Mutating a minibinder against LolA

Target sequence: MATLMMALIPCVTHASEAWDIAHLMALLAQNRGGLTTFTEKKYIAVLDEPLVSSGELLYMPPHHLEKRTLAPKPESFVLEGDTVTVQRGKKKHTLALHDYPQIAVFTESLRGTLAGDHRALERSYRLSLDGQPAQWALTLVPTDSRLAETLKHILMQGQQGQLLSIEIHQADGDYSVMTIEVPTAP

Starting binder sequence: MKEELLEYLKDAFSEFKDEKYDIEAAFMLDDFEKVINNLSEDKVEKFKEKIERDLEKFKKKYKKI

Predicted structure:
Amino acid sequence: MATLMMALIPCVTHASEAWDIAHLMALLAQNRGGLTTFTEKKYIAVLDEPLVSSGELLYMPPHHLEKRTLAPKPESFVLEGDTVTVQRGKKKHTLALHDYPQIAVFTESLRGTLAGDHRALERSYRLSLDGQPAQWALTLVPTDSRLAETLKHILMQGQQGQLLSIEIHQADGDYSVMTIEVPTAP
Amino acid sequence: MKEELLEYLKDAFSEFKDEKYDIEAAFMLDDFEKVINNLSEDKVEKFKEKIERDLEKFKKKYKKI
């Protein structure tokens, strides 16, 4: 009876690629970009109903990201390299990100995740990964005490290399949920 | 009362017009206006208290720089 050999054979070494943050970042880095749609709900304690907005996300890897809110009112964020252009109604501002770290919170977390840029995310966040490739959750907790005064954490959720939702939880308990529609192949 | 709160808000943010943080102040102002425009009248006093707290935190951040 080769019973001892059978007890030693079942091992996890057949899992040639462990599911970890590095594996997730590698999948996200394969993102070819494109245009997707989003719906965003901002839950504010003093309001009876969330503020709802919708629009488009354009990602052109590795450095270009646009968030175009189309409803209820036009707003846009355009990131290119280290520059962000924000337009709200008739007011337009072009900013160097390094001068406005609080503004960079959303922009760098979203672009860094879409690009699979592990190092960029770790500059400001401690990362933890839960779940499996088919349904994963990445939690970003600020490591800078100044940022932590306003931001509790960011929760990213997705499947394989596709980001599907972003939750931003503020220290005061207000939070937002952005849901992203899966890209349609050209 | 929401109109009075909007005027209070604009007056409170006017002092940041030419400062290093004028863009951040403009974003705070715009975001508060969005909340006020969706706010029921019975919540106006409560939200004013939140504006006052957030503005004090912003002023402290500004003074440290």
């Amino acid at each position: 009876m080769a019973t001892l050999m059978m007890a030693l054979i079942p091992c996890v070494t057949h899992a040639s690629e462990a599911w970890d943050i590095a594996h997730l970042m590698a999948l996200l880095a394969q993102n070819r970009g494109g245009l997707t749609t989003f719906t965003e709900k901002k839950y504010i304690a003093v309001l009876d109903e969330p503020l709802v907005s919708s629009g488009e996300l354009l990602y052109m890897p590795p450095h270009h990201l646009e968030k175009r809110t189309l409803a209820p009112k036009p707003e846009s964020f355009v990131l290119e390299g280290d520059t962000v252009t924000v337009q709200r109604g008739k007011k337009k501002h072009t900013l160097a990100l390094h001068d406005y770290p609080q503004i960079a919170v959303f922009t760098e977390s979203l672009r860094g995740t879409l690009a699979g840029d592990h190092r960029a995310l770790e500059r400001s966040y401690r990362l933890s990964l839960d779940g499996q490739p088919a349904q994963w959750a990445l939690t970003l907790v600020p490591t800078d005490s100044r940022l932590a005064e306003t931001l509790k954490h960011i929760l990213m959720q997705g499947q394989q290399g596709q980001l599907l939702s972003i939750e931003i939880h503020q220290a005061d308990g207000d939070y937002s949920v952005m849901t992203i529609e899966v890209p349609t192949a050209p | 009362m929401k109109e009075e709160l909007l005027e209070y808000l604009k007056d409170a943010f006017s002092e940041f017009k030419d400062e290093k943080y004028d863009i951040e102040a403009a974003f705070m102002l715009d975001d508060f206006e969005k909340v006020i425009n969706n706010l029921s009248e019975d919540k106006v006093e409560k939200f004013k208290e939140k504006i006052e707290r957030d503005l004090e935190k912003f002023k402290k951040k500004y003074k440290k720089i």

The target is LolA, the outer membrane lipoprotein carrier protein, from Chromatiales, and the binder has 65 residues. Every structure and every effect on binding described here is computed, and none has been measured.

The site spans several strands and their neighboring loops and helices. From the binder's second helix, I23, E24 and F27 meet a patch formed by target V86, H93, L95, Y100 and I103. Further along, binder D31 and K34 pair with target R88 and E75. The end of that helix and the start of the third gather around a target loop carrying I44, V46, L47 and D48, with target L51 alongside. Each step mutates the parent, meaning the best design so far. Mutated residues are always the binder's, and the partners they touch are the target's.

Step 1 is K34->E + L39->K + K43->R + K61->W. In the parent, K34 pairs with E75, L39 rests on V46 and L47, K43 pairs with D48, and K61 grazes Q102. The set is predicted to weaken binding greatly. The binder shifts, both salt bridges go, and K39 leaves the hydrophobic loop residues. W61 finds P101 and Q102, but that apparently cannot repay the losses.

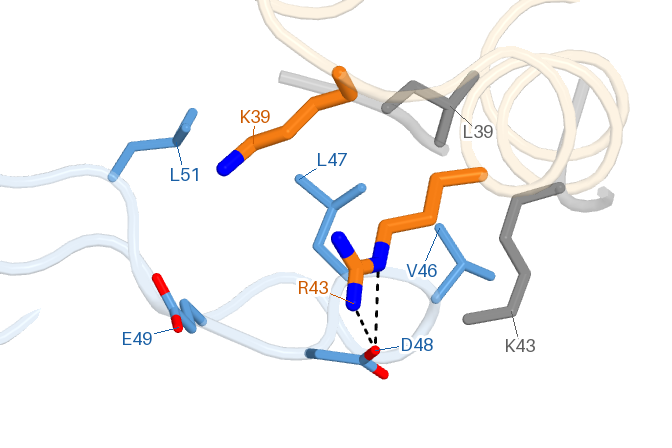
K43->R and L39->K near target V46, L47, D48 and L51, with old side chains in gray, new ones in orange and target residues in blue. Dashes in these pictures mark polar contacts in a single prediction; the text follows the consensus of the predictions, so the two can differ.

Step 2 makes F27->D + V35->W, where F27 lies against V86, R88 and I103, and V35 against L47. Binding is predicted to weaken sharply. The binder can no longer be placed reliably, so there are no new contacts to read. A carboxylate in a largely hydrophobic patch and an indole in the space of a valine are both plausible causes.

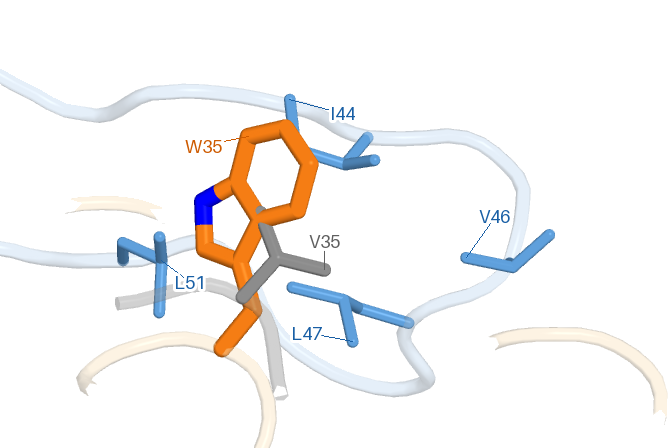
V35->W with target I44, V46, L47 and L51.

Step 3 reverses two charges near the C terminus, K61->E + K64->E. K61 only brushes Q102, and K64 has no lasting partner. Predicted binding is essentially unchanged, and the parent stays. E61 sits near the similarly charged E149 and E64 just reaches R146, so this edge seems tolerant.

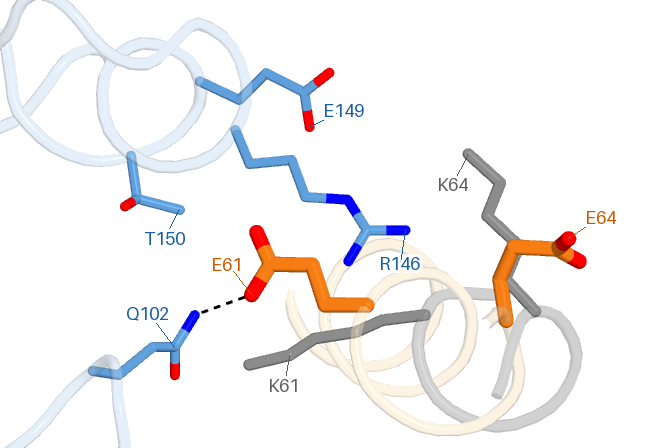
K61->E and K64->E with target Q102, R146, E149 and T150.

In step 4, D30->N + V35->L, the aspartate starts just within reach of R88 and the valine against L47. The pair is predicted to weaken binding substantially. Yet N30 lies against R88, and L35 reaches I44, L47 and L51, so the contacts do not explain the result. The lost negative charge beside R88 may matter, or leucine may be too large.

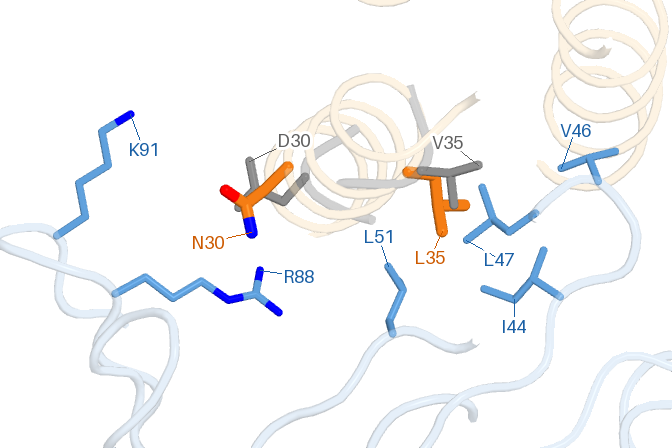
V35->L and D30->N with target I44, L47, L51, R88 and K91.

Step 5 tries E24->Y + K43->E. E24 leans on Y100, and K43 forms the salt bridge to D48. This is predicted to weaken binding. Y24 adds I103, while E43 hydrogen bonds to the backbone of D48 but brings two acids together. Binder N38 and L39 also lose contacts with L47 and V46, so a looser hold on that loop may be responsible.

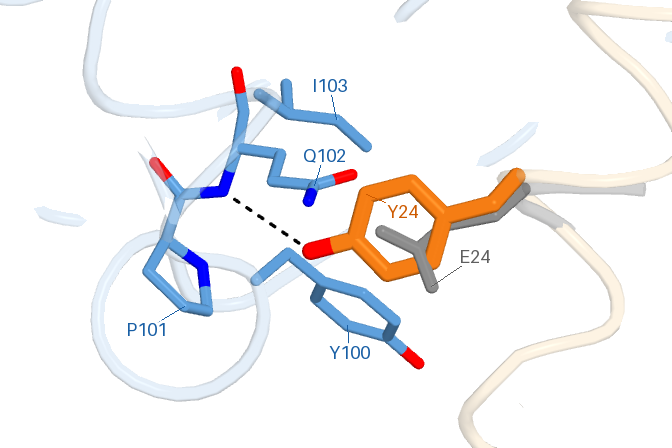
E24->Y with target Y100, P101, Q102 and I103.

Step 6 combines K17->S + A26->E + V35->A + K43->E. Neither K17 nor A26 has a regular partner, while V35 touches L47 and K43 pairs with D48. The prediction is for little change in binding, and the parent is kept. S17 stays free, A35 only skims the target, and E43 again sits beside D48. E26 gains a salt bridge to K91 and a hydrogen bond to H93, which may offset losses at the loop.

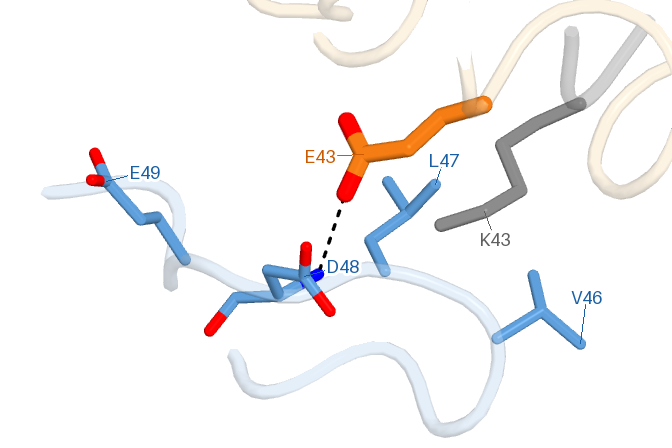
K43->E with target V46, L47, D48 and E49.

Step 7 is D30->E + L39->M + K60->R + K64->E. D30 hardly reaches R88, L39 covers V46 and L47, and neither lysine engages the target. Together they are predicted to strengthen binding, and all four pass into the new parent. E30 forms salt bridges with both R88 and K91, whereas M39 touches the loop only lightly and R60 and E64 remain free. The extra methylene of glutamate, carrying the charge to two basic partners, is the likeliest explanation, although it is not tested alone.

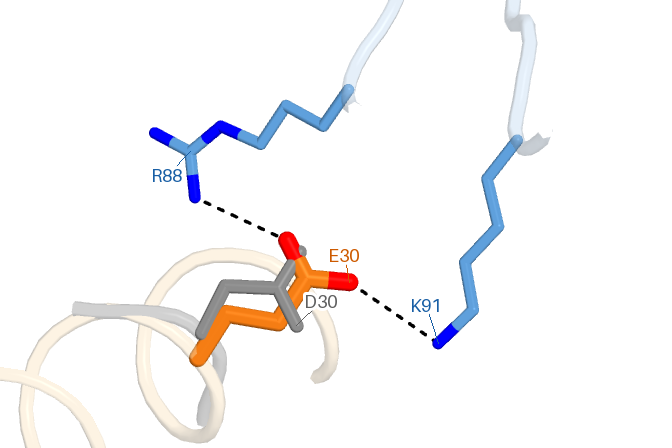
D30->E with target R88 and K91.

Step 8 applies E30->Q + D31->W + N38->Y + K61->S. E30 holds R88 and K91, D31 also pairs with R88, N38 lies on L47 and L51, and K61 grazes Q102. Binding is predicted to weaken. Q30 keeps only a hydrogen bond to R88, W31 meets K42, I44 and L51, Y38 keeps the same partners, and S61 has none. Removing both acids from R88 probably costs more than the rings return.

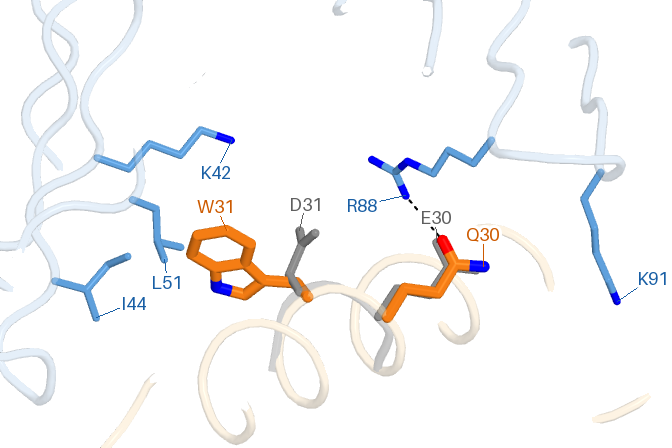
D31->W and E30->Q with target K42, I44, L51, R88 and K91.

Step 9 brings E24->D + D31->Y + V35->I + K50->F. The old residues contact, in turn, Y100, R88, I44 with L47, and D172. These mutations are predicted to weaken binding severely, and no dependable binding pose emerges. Two salt-bridging residues are removed and position 35 is enlarged again, but the blame cannot be divided.

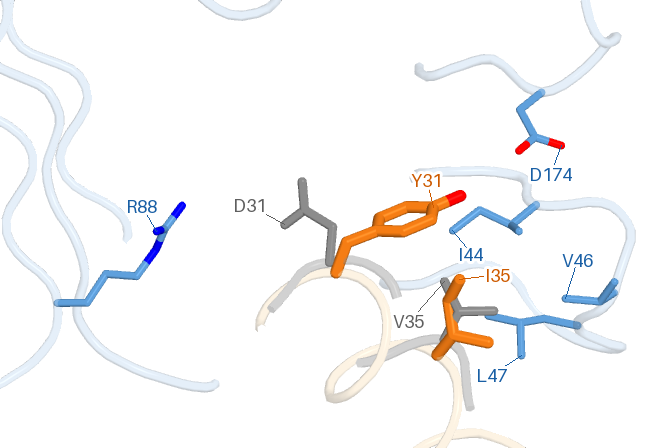
V35->I and D31->Y with target I44, V46, L47, R88 and D174.

Step 10 is N38->D + K43->M. N38 sits on L47 and L51, and in this parent K43 only brushes V46 and D48. The change is predicted to weaken binding. D38 keeps both leucines and M43 settles on V46. A charge against hydrophobic side chains is costly to desolvate, and the binder also loses a positive charge near D48, so either could contribute.

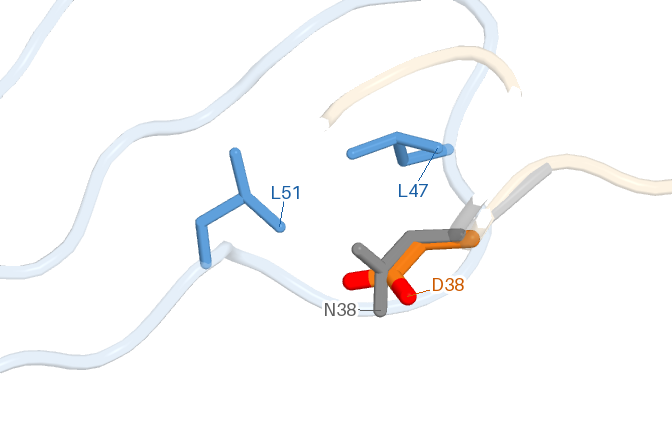
N38->D with target L47 and L51.

Step 11, E30->D + K43->E, replaces the glutamate that bridges R88 and K91 and the lysine lying loosely by V46 and D48. A large weakening of binding is predicted. D30 scarcely reaches R88, both its bridges gone, and E43 again puts an acid beside D48. Since position 30 keeps its charge, this suggests that reach matters there, with E43 possibly adding to the loss.

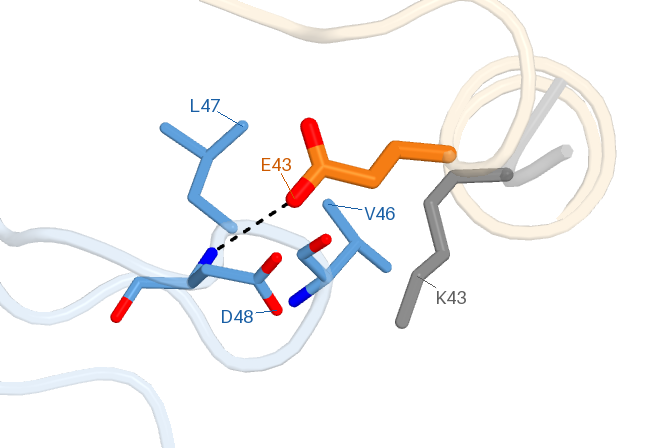
K43->E with target V46, L47 and D48.

Step 12 neutralizes two lysines, K43->Q + K46->Q. Binder K43 is lightly in touch with target V46 and D48, and binder K46 rests against target V46. This is predicted to weaken binding. Both glutamines contact V46, and Q43 hydrogen bonds to its backbone. No lost contact stands out, though less positive charge near D48 may be the reason.

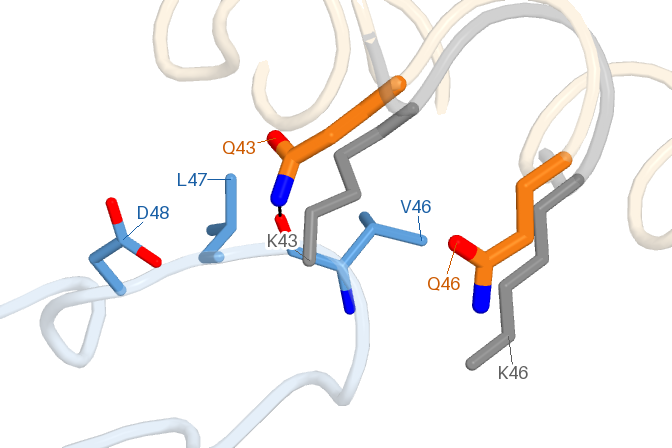
K43->Q and K46->Q with target V46, L47 and D48.

Step 13 makes F27->L + K57->R. F27 now spreads over V86, R88, H93 and I103, and K57 grazes E149. The pair is predicted to strengthen binding and becomes the parent. L27 touches only V86 and H93, and R57 stays marginal by E149 and T150. Meanwhile binder E30 nestles against R88 and K91 and hydrogen bonds to H93, giving up its salt bridge to K91. The smaller hydrophobe may let the helix seat better, though a contribution from R57 cannot be excluded.

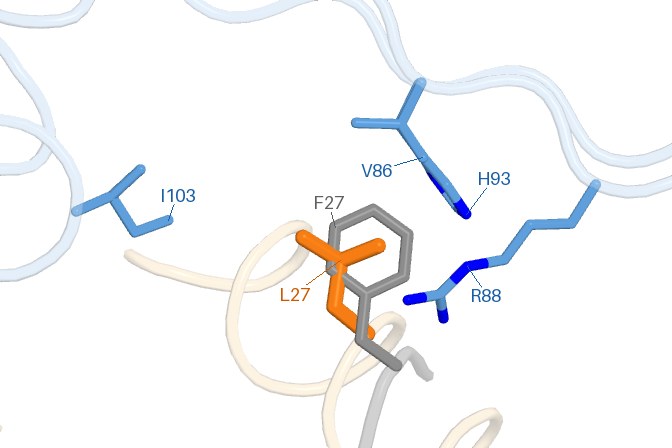
F27->L with target V86, R88, H93 and I103.

Step 14 is D22->L + E24->V + V35->L + K61->N. D22 skims Y100, E24 lies on Y100 and I103, V35 on I44 and L47, and K61 is at the fringe of Q102 and R146. Binding is predicted to weaken markedly. L22 has no partner, V24 loses I103, L35 loses L47, and N61 just reaches R146. Binder Y21 also leaves Y100 as K20 moves in. The fit seems disturbed at both ends of the helix.

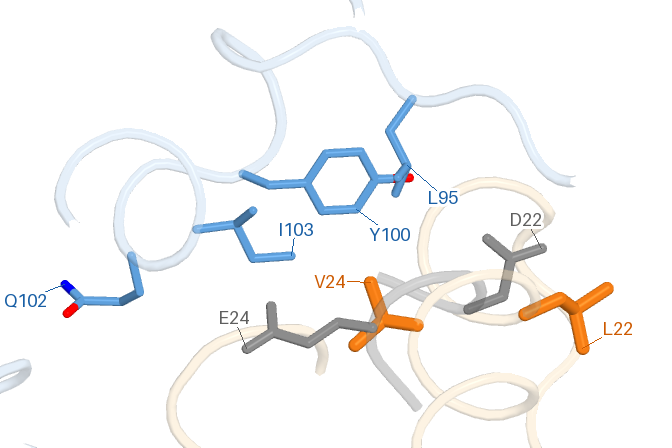
E24->V and D22->L with target L95, Y100, Q102 and I103.

Step 15 combines A26->G + D31->E + K43->L + F47->H. A26 brushes H93, D31 pairs with R88, K43 touches V46 and pairs with D48, and binder F47 rests on target V46. The combination is predicted to weaken binding considerably. G26 loses contact, and E31 bridges K42 and R88 but approaches the acidic E75. L43 meets L47 and D48 without a salt bridge, and H47 stays on V46. The lost bridge and a helix-destabilizing glycine are both suspects.

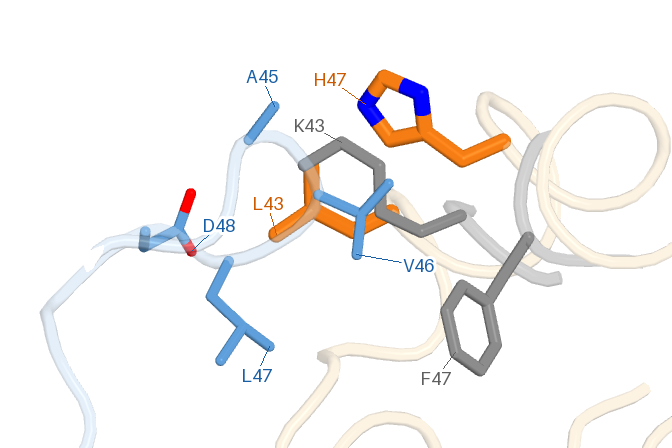
K43->L and F47->H with target A45, V46, L47 and D48.

Step 16 tries L27->Q + R60->H. L27 sits on V86 and H93, and R60 has by now formed a salt bridge with E149. These are predicted to weaken binding greatly. Q27 turns to hydrogen bond with R88, H60 loses its partner, and the binder shifts, pulling its Y21 and E24 off target Y100. As with aspartate earlier, a polar residue at 27 seems a poor match, although the broken bridge may share the blame.

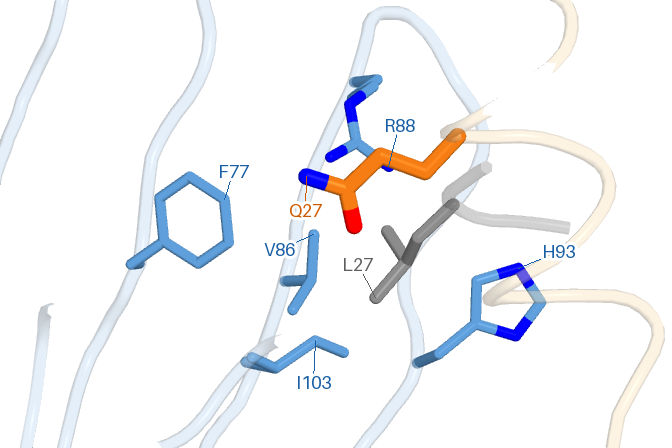
L27->Q with target F77, V86, R88, H93 and I103.

Step 17 is D31->W + F47->M, replacing the aspartate paired with R88 and the phenylalanine on V46. Predicted binding stays about level, so the parent is retained. W31 lies against K42, I44 and L51, and M47 keeps V46. New packing may balance the lost salt bridge. Unlike in step 8, E30 is still present, which hints that the acid at 31 is the more dispensable one.

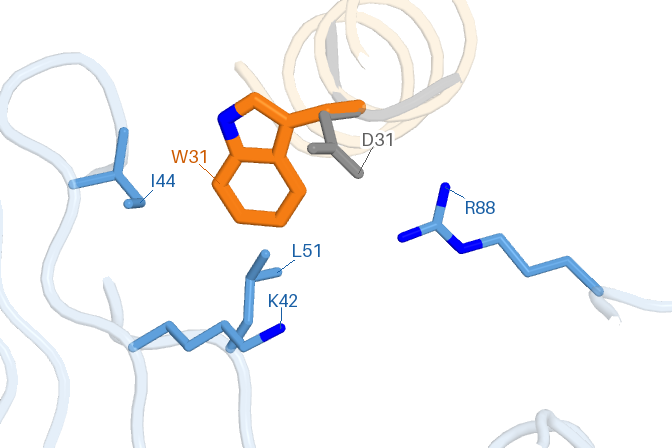
D31->W with target K42, I44, L51 and R88.

The best design overall is the one from step 13, carrying F27->L + D30->E + L39->M + K57->R + K60->R + K64->E. It is predicted to bind more strongly than the starting binder, and its interface is modelled with confidence.

Final binder sequence: MKEELLEYLKDAFSEFKDEKYDIEAALMLEDFEKVINNMSEDKVEKFKEKIERDLERFKRKYKEI

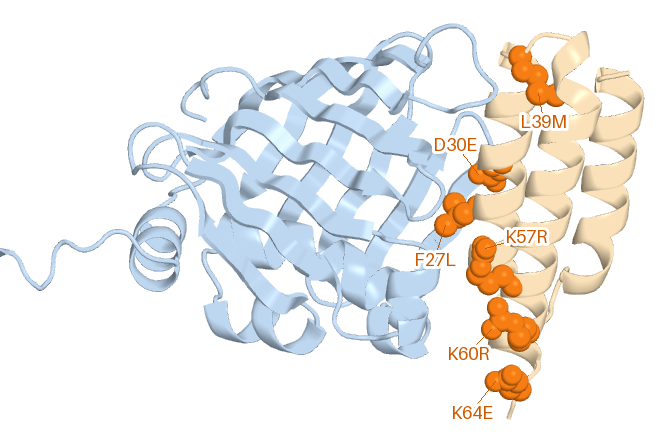
The whole final complex, with the target in pale blue, the binder in pale orange and the side chains that differ from the start as orange spheres.

Because the mutations come in groups, the preferences at single positions are inferences. The predictions favor a moderately sized hydrophobe at binder 27, against target V86 and H93, and a glutamate at 30, long enough to engage target R88, K91 and H93. Binder Y21, I23 and E24 cover target Y100 and its neighbors. At 31, aspartate pairs with target R88, though tryptophan can be tolerated with E30 present.

At the target's hydrophobic loop, the predictions favor a small side chain at binder 35, asparagine at 38 and a hydrophobe at 47. Around these, lysines at 34, 43 and 50 meet target E75, D48 and D172, and R60 meets target E149, while binder 61 and 64 look permissive. The things to avoid are a polar residue at 27, a shorter or neutral one at 30, anything larger than valine at 35, and the loss of positive charge near target D48. Extra contacts alone are a poor guide to predicted binding at this site.